The target is a Streptosporangiales protein of the haloacid dehalogenase superfamily, subfamily IA, variant 3 (third motif DD or ED).

Target sequence: MGVELVIFDCDGTLVDSEPISVRVGTAALRRLGWSIDEAEYTELFVGCTNEFWAEQVGETPPGWRERLDAEYEAAIKAELRVIAGIEAALDRLDLPSCVASNGRHRNIRRSLEITGLAERFSGRVFSAEDVTRGKPAPDLFLHAAATMGADPERCVVVEDSPFGVMAAVSAGMRCLAYAGGLHPATRLTGAGATHLFHDPAGLPELLTGLD

Starting binder sequence: SEEEEIIEILKEEVDEFKDKTEETVELVKENDDDDKDEELMEIVEELIEIYQEILEEIRKLTSDEAFKLLVKFVKEYIKVDQLKNYFLIKRLKK

Structure prediction before any mutation:
Amino acid sequence: MGVELVIFDCDGTLVDSEPISVRVGTAALRRLGWSIDEAEYTELFVGCTNEFWAEQVGETPPGWRERLDAEYEAAIKAELRVIAGIEAALDRLDLPSCVASNGRHRNIRRSLEITGLAERFSGRVFSAEDVTRGKPAPDLFLHAAATMGADPERCVVVEDSPFGVMAAVSAGMRCLAYAGGLHPATRLTGAGATHLFHDPAGLPELLTGLD
Amino acid sequence: SEEEEIIEILKEEVDEFKDKTEETVELVKENDDDDKDEELMEIVEELIEIYQEILEEIRKLTSDEAFKLLVKFVKEYIKVDQLKNYFLIKRLKK
């Protein structure tokens, strides 16, 4: 079955935002009195929904959330880089592609602009804001495929998170899961990943091999 | 066929797993006794192992029916992940 569309997640797949989230988020929870380190934060919260995160954190002092948002925004502006190898992969990709992210459009655009990827995906960025249900529901990936004119069976999703992998599988799409990030391989396979990869520069070869 | 027979067995295992998962969720929700945390954690760890075993068996199959079963079963991952994290979060807040 030939691949006709590649759908990229953004955070943790195109842009290396997760280490920033972990550092900033861990420090914020420690100010609330949690006995948490970055490894534990990673296990619990990387890839989770905003709703889950908010539920676990609960009530916060006045100003705490605003400080967290400001710290995160400042760190993103100062530190955000592409995922190593992804530019090389995109330079060699001969298939149509797009971005589909649980983030808001404003945040996706900012990340892509900071990292220099925005022009590559102009007009082909999809957000959970565009659909009823974000990842792990299939709605976002199905919406992206429909808008791009591709059958789900001929789409491949590139993801780094269990919820994104679940969304791809639920949409009837094959999923290449990046295992070089913060999610352990066992959680990615547990969510249903078709294949794992550690070096994004090799993505064009992996996509060719899916035929 | 042989794959059709395996799929019917796996459907039953998926149904039993879903029932066990729901029972475990209710036990964890109703538990107000920290002394039972270790016992409940062992049940959750066993559930995680069973999830992975069933998932691996479904993924060995290639038919459309097997794929539909895979999609259905992967939805249980959220519940399993939440159970796993419940006890870690409980510890970290203390």

However plausible they seem, all the structures and binding effects described here are computed, not measured.

Problem: What do K75D and L92I, both in the binder's third helix, do to the starting design?

Solution: The pair is predicted to improve binding, and this mutant becomes the current lead. Like leucine, I92 lies against target I36 and E40, but it also reaches W34, while losing a backbone hydrogen bond to S35. Position 75 trades a faint contact with target S170 for one with M166. The added hydrophobic contact may explain the gain, though neither mutation is tested alone.

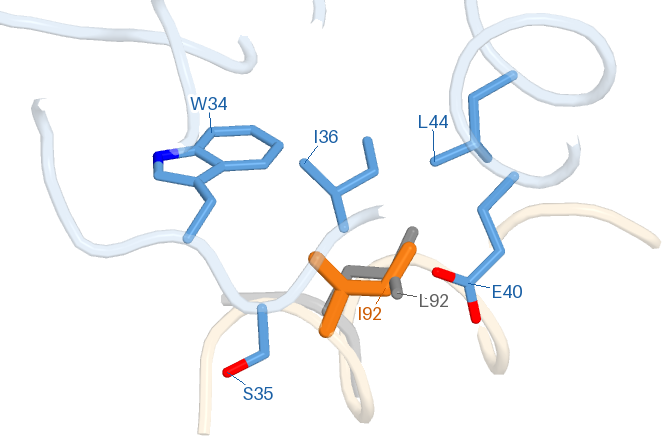
L92I beside target W34, S35, I36 and E40, with the old side chain gray, the new one orange and target residues blue. The close-ups each come from a single predicted structure, whose polar contacts are dashed; the text goes by what most predictions agree on, which may be fewer bonds.

Problem: How does the current lead respond to R59Q in the second helix and L70K in the third?

Solution: Affinity is expected to rise, so both mutations are carried forward. R59 gives up its hydrogen bond to the backbone of target A193, and glutamine only grazes G192 and T194. K70 keeps leucine's contact with target V169 and adds a hydrogen bond to the G192 backbone. Lysine probably suits this spot by combining a greasy stem with a polar tip.

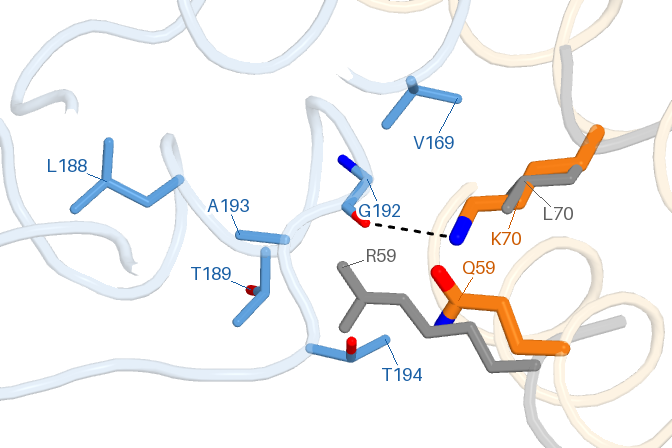
R59Q and L70K with target V169, G192, A193 and T194.

Problem: What follows from I92L and K93S, near the binder's C-terminus?

Solution: The mutant comes out behind in the prediction and is dropped. L92 regains the backbone hydrogen bond to target S35 but lets go of W34. Serine at 93 still touches W34, yet loses lysine's hydrogen bond to the target's Q56 backbone, presumably for lack of reach. Either loss could be responsible.

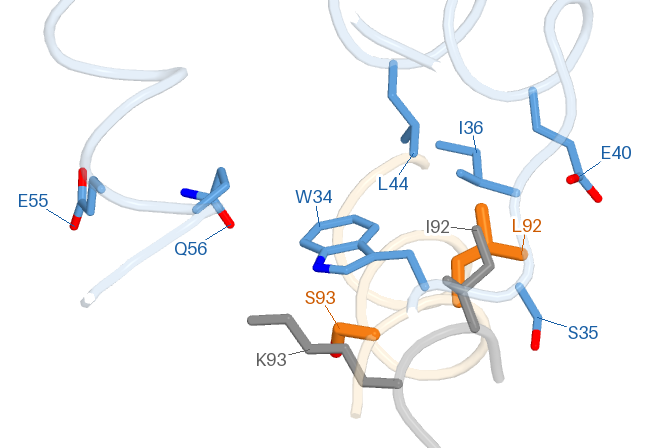
I92L and K93S near target W34, S35, I36 and Q56.

Problem: What happens when L88K puts a positive charge in the third helix?

Solution: This mutation is predicted to impair binding, so leucine stays. L88 rests against target E43 and L44, while K88 keeps the L44 contact and forms a salt bridge with E43. An exposed ion pair may be worth less than a hydrophobic side chain covering L44, especially as binder K84 can already pair with E43.

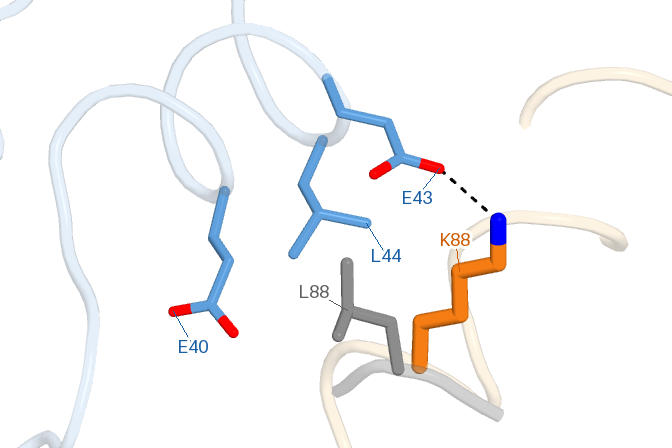
L88K beside target E40, E43 and L44.

Problem: How does Y77S, exchanging a ring for a small polar side chain midway along the third helix, fare?

Solution: It falls far behind in the prediction and is discarded. In the current lead, Y77 leans on target R187 and G190. With serine, the binder can no longer be placed reliably on the target, so there are no new contacts to read. The large ring apparently helps seat the helix.

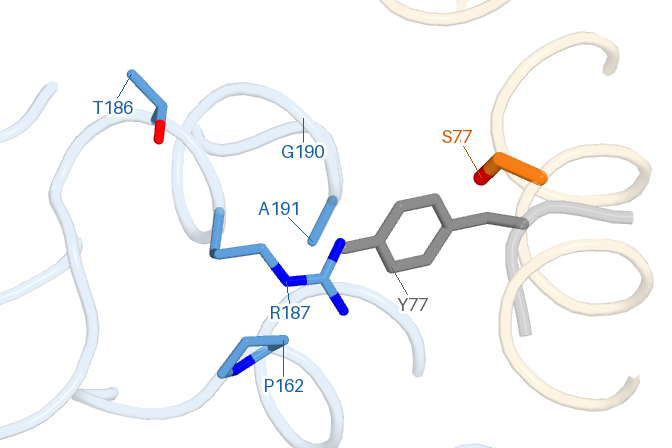
Y77S with target P162, R187, G190 and A191.

Problem: What does D75K, which restores the starting residue, do to the current lead?

Solution: It is expected to enhance affinity greatly, and the mutant takes over as the current lead. Aspartate only brushes target M166, whereas the longer lysine settles against S170. Nearby, binder V74 shifts from target A191 to M166 and V169, and Y77 from R187 to M166, while Y51 loses some contact with target G190. Lysine also favors helices more than aspartate does, which may help. In hindsight, L92I probably drove the first mutant's gain.

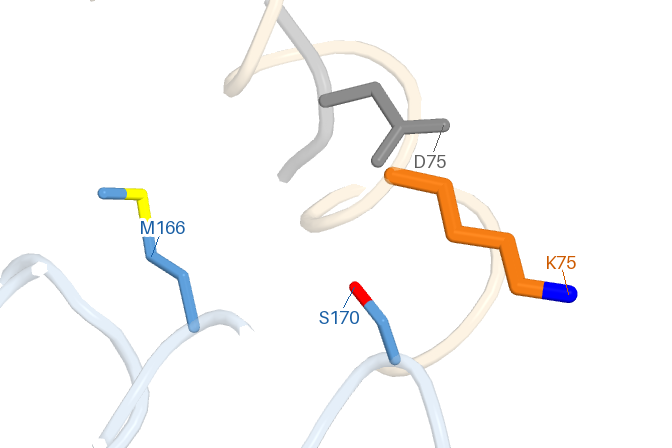
D75K beside target M166 and S170.

Problem: What is the effect of Y77F, which removes a hydroxyl, together with I92T, which adds one?

Solution: The pair is predicted to impair binding severely and is not kept. F77 leaves target M166 for P162, R187, G190 and A191, and binder V74 and K75 lose their hold on target M166, V169 and S170. The more polar T92 keeps its backbone hydrogen bond to target S35 but loses W34. Two regions are disturbed, so the blame cannot be assigned.

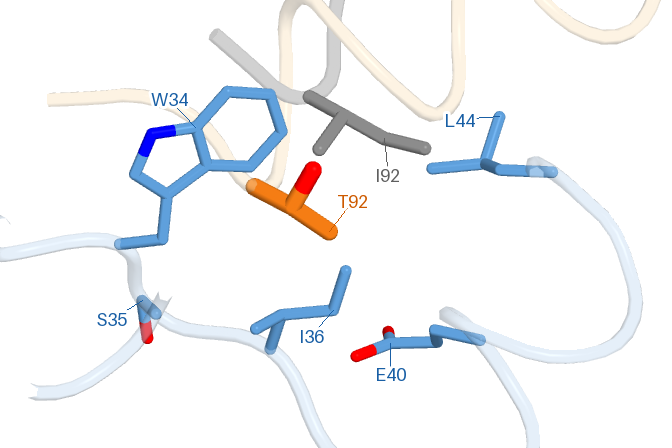
I92T among target W34, S35, I36 and E40.

Problem: How does V74F, a larger hydrophobic residue in the third helix, compare with the current lead?

Solution: Affinity is expected to drop sharply, and valine remains. V74 sits against target M166 and V169. The ring keeps M166 but leaves V169, reaching P162, R187, G190 and A191. Binder Y51 loses its hydrogen bond to the target's G190 backbone, and binder F67 and K70 change partners. The extra bulk seems to unsettle its neighbors.

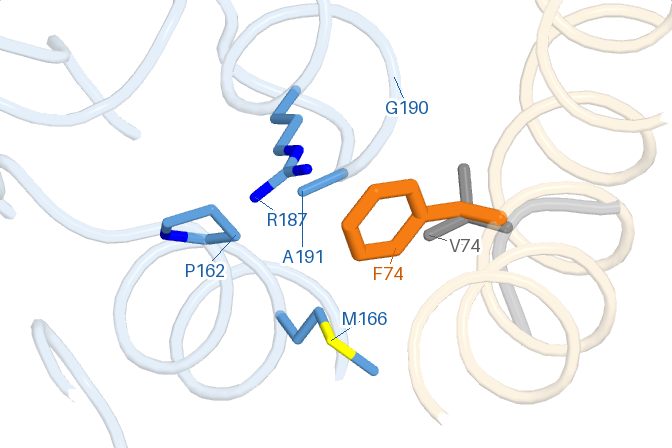
V74F with target P162, M166, R187, G190 and A191, the old binder laid onto the new pose.

Problem: What about two aromatic residues at once, L55F in the second helix and V74Y in the third?

Solution: This mutant comes out far behind in the prediction and is set aside. The binder adopts a different pose, with F55 against target A191 instead of G190. Y74 loses target V169, spreads over P162, F163, M166, G190 and A191, and hydrogen-bonds to the R187 backbone. The result fits a dislike of rings at 74, although L55F may contribute.

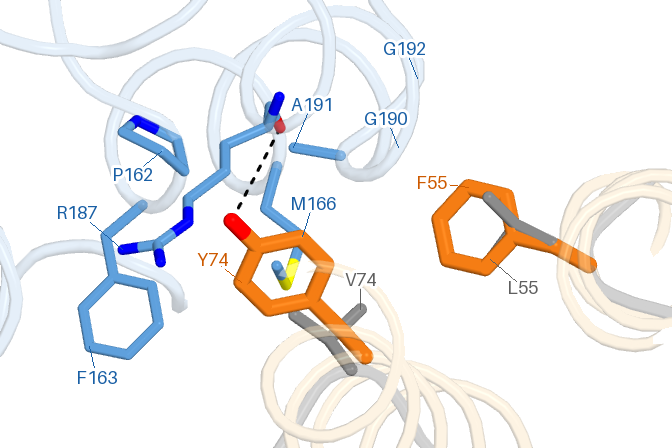
V74Y and L55F with target F163, M166, R187, G190 and A191, the old binder laid onto the new pose.

Problem: What happens when F73L and I92V shrink two hydrophobic side chains in the third helix?

Solution: Together they are predicted to improve binding, and both enter the current lead. V92 gives up target E40 but retains W34, I36 and the backbone hydrogen bond to S35. Neither residue at 73 touches the target consistently, so any effect there is probably indirect. Binder Y51 gains contact with target G190, and binder D81 with target M166. The contacts do not settle which mutation helps.

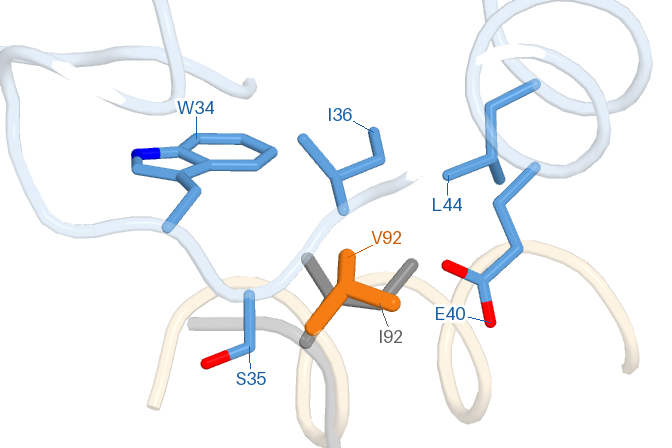
I92V beside target W34, S35, I36 and E40.

Problem: Does K94N, at the binder's C-terminal tip, make a difference?

Solution: Predicted binding is essentially unchanged, so lysine stays. K94 only skims target G33, and asparagine skims G33 and S35. A loop residue this loosely engaged probably contributes little either way.

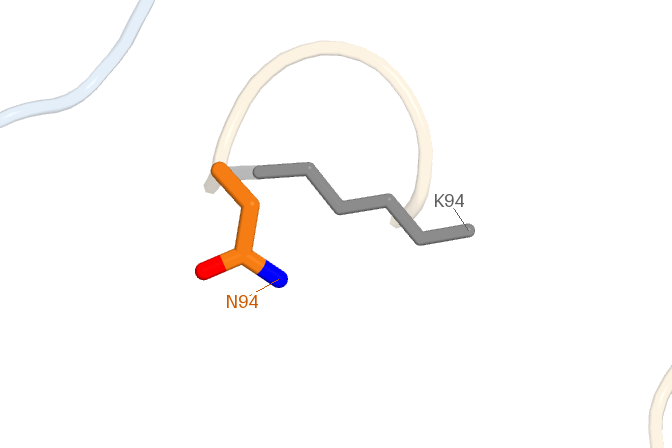
K94N, with no target residue close enough to be drawn.

Problem: What does L55I, moving a side-chain branch in the second helix, do?

Solution: The mutant comes out about level in the prediction and is not adopted. Isoleucine makes fainter contact with target G190 than leucine does. Binder Q59 gains a hydrogen bond to the target's T189 backbone and touches G192, while binder R91 loses its salt bridge with target E40. These changes may offset one another.

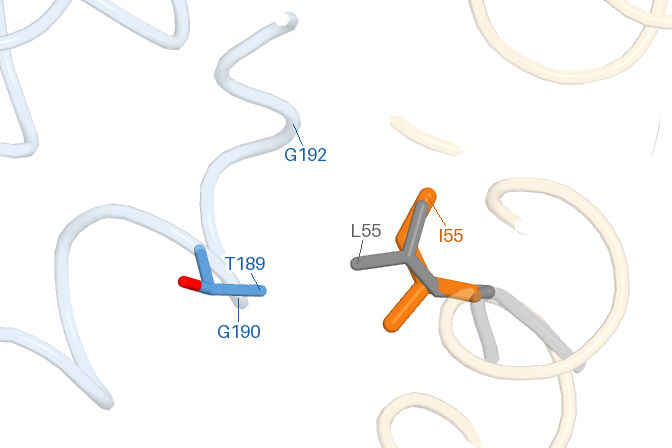
L55I near target T189, G190 and G192.

Problem: And if L55I is combined with L88I?

Solution: Expected affinity holds steady, and the current lead stands. I55 again loosens from target G190 as binder Q59 bonds to the target's T189 backbone. I88 covers target L44 as leucine does, suggesting that hydrophobic character matters more here than exact shape.

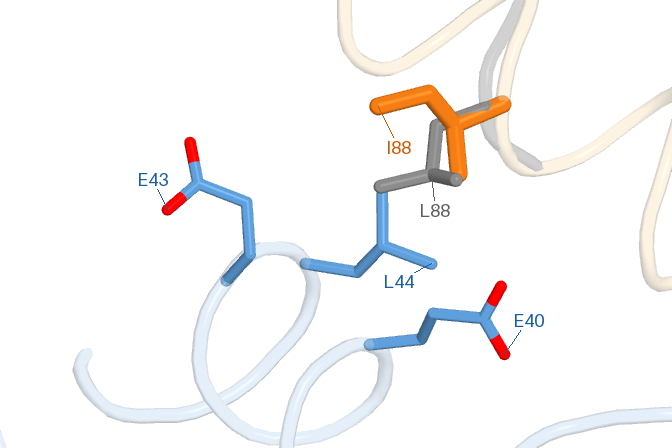
L88I beside target E40, E43 and L44.

Problem: How do V71L and K93R, two conservative enlargements in the third helix, perform?

Solution: They are expected to reduce affinity, and neither is retained. R93 reproduces lysine's contact with target W34 and its hydrogen bond to the Q56 backbone. L71 keeps target S170 but loses V169, and binder F67 parts from target R174. Suspicion therefore falls on position 71, though it is not tested alone.

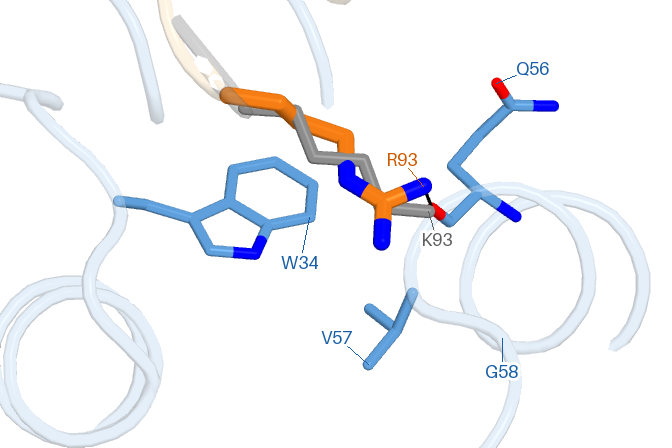
K93R with target W34, Q56 and V57.

Problem: What results from enlarging one binder residue and shrinking the next, with L88F and I89V?

Solution: Predicted binding hardly moves, so the current lead is kept. F88 still covers target L44 and extends to E40 and E43. V89 keeps target L44 and Q56 but exchanges F52 for W34. This patch seems to accept several hydrophobic shapes.

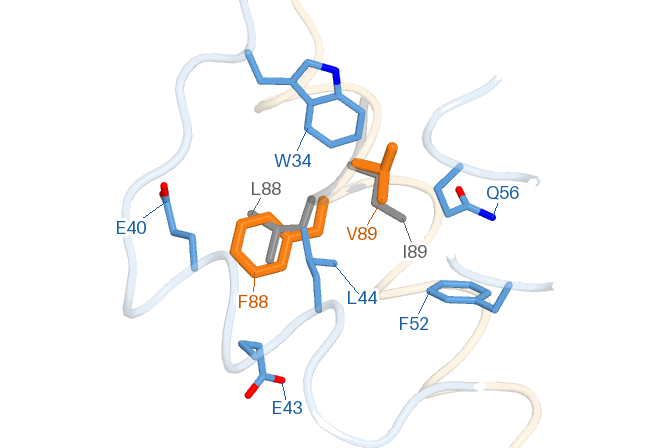
I89V and L88F among target W34, E43, L44, F52 and Q56.

Problem: What do V71W and Y77H, both in the third helix, do to the current lead?

Solution: They are predicted to impair binding badly and are rejected. W71 keeps target V169 but leaves S170 for E153 and G172, while binder F67 loses target G172 and M173, perhaps crowded out by tryptophan. The smaller, more polar H77 only glances off target M166, where tyrosine rests firmly, and off G190. Either mutation could be costly.

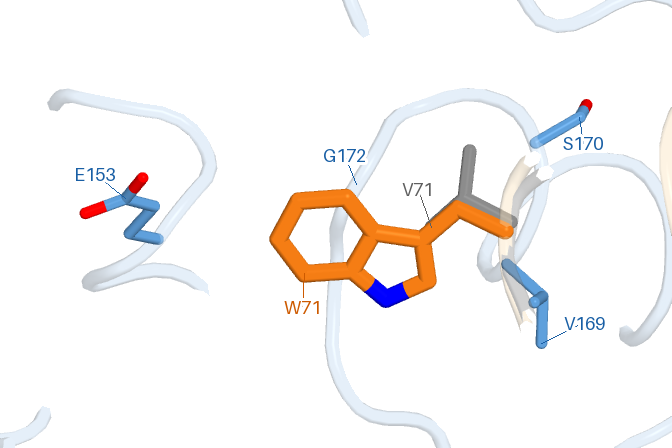
V71W with target E153, V169, S170 and G172.

The best design overall carries R59Q, L70K, F73L and L92V. It comes out far ahead of the starting design in the prediction, and its interface is modelled with confidence.

Final binder sequence: SEEEEIIEILKEEVDEFKDKTEETVELVKENDDDDKDEELMEIVEELIEIYQEILEEIQKLTSDEAFKLKVKLVKEYIKVDQLKNYFLIKRVKK

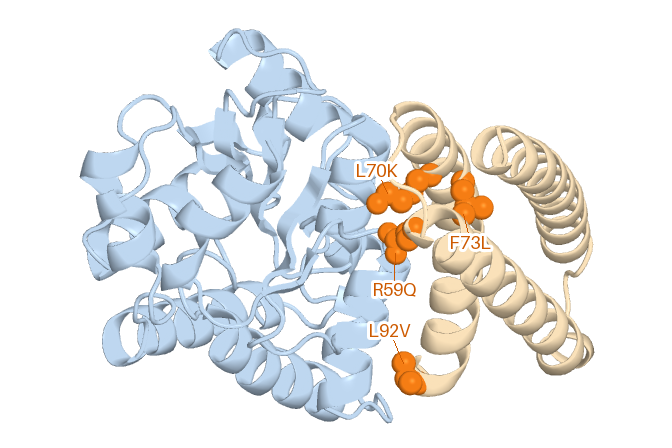
The whole final complex, with the target pale blue, the binder pale orange and side chains that differ from the start as orange spheres.

The predictions favor a binder whose third helix spans two patches of this target. At the patch around target M166, V169 and S170, they favor compact valines at binder positions 71 and 74, tyrosine at 77 and lysine at 75, with F67 and I78 adding hydrophobic contact. Binder K70 and Y51 supply hydrogen bonds to the target backbone at G192 and G190.

At the patch around target W34, I36 and L44, they favor hydrophobic residues at binder positions 88 and 89, valine or isoleucine at 92, and a long side chain at 93 that reaches the target's Q56 backbone. Salt bridges from binder D81, K84 and R91 to target R187, E43 and E40 complete the modelled interface.

The predictions argue against a ring at 74, aspartate at 75, serine at 77 and lysine at 88. Less certainly, since these come only in paired mutations, they disfavor larger residues at 71, other rings at 77 and threonine at 92.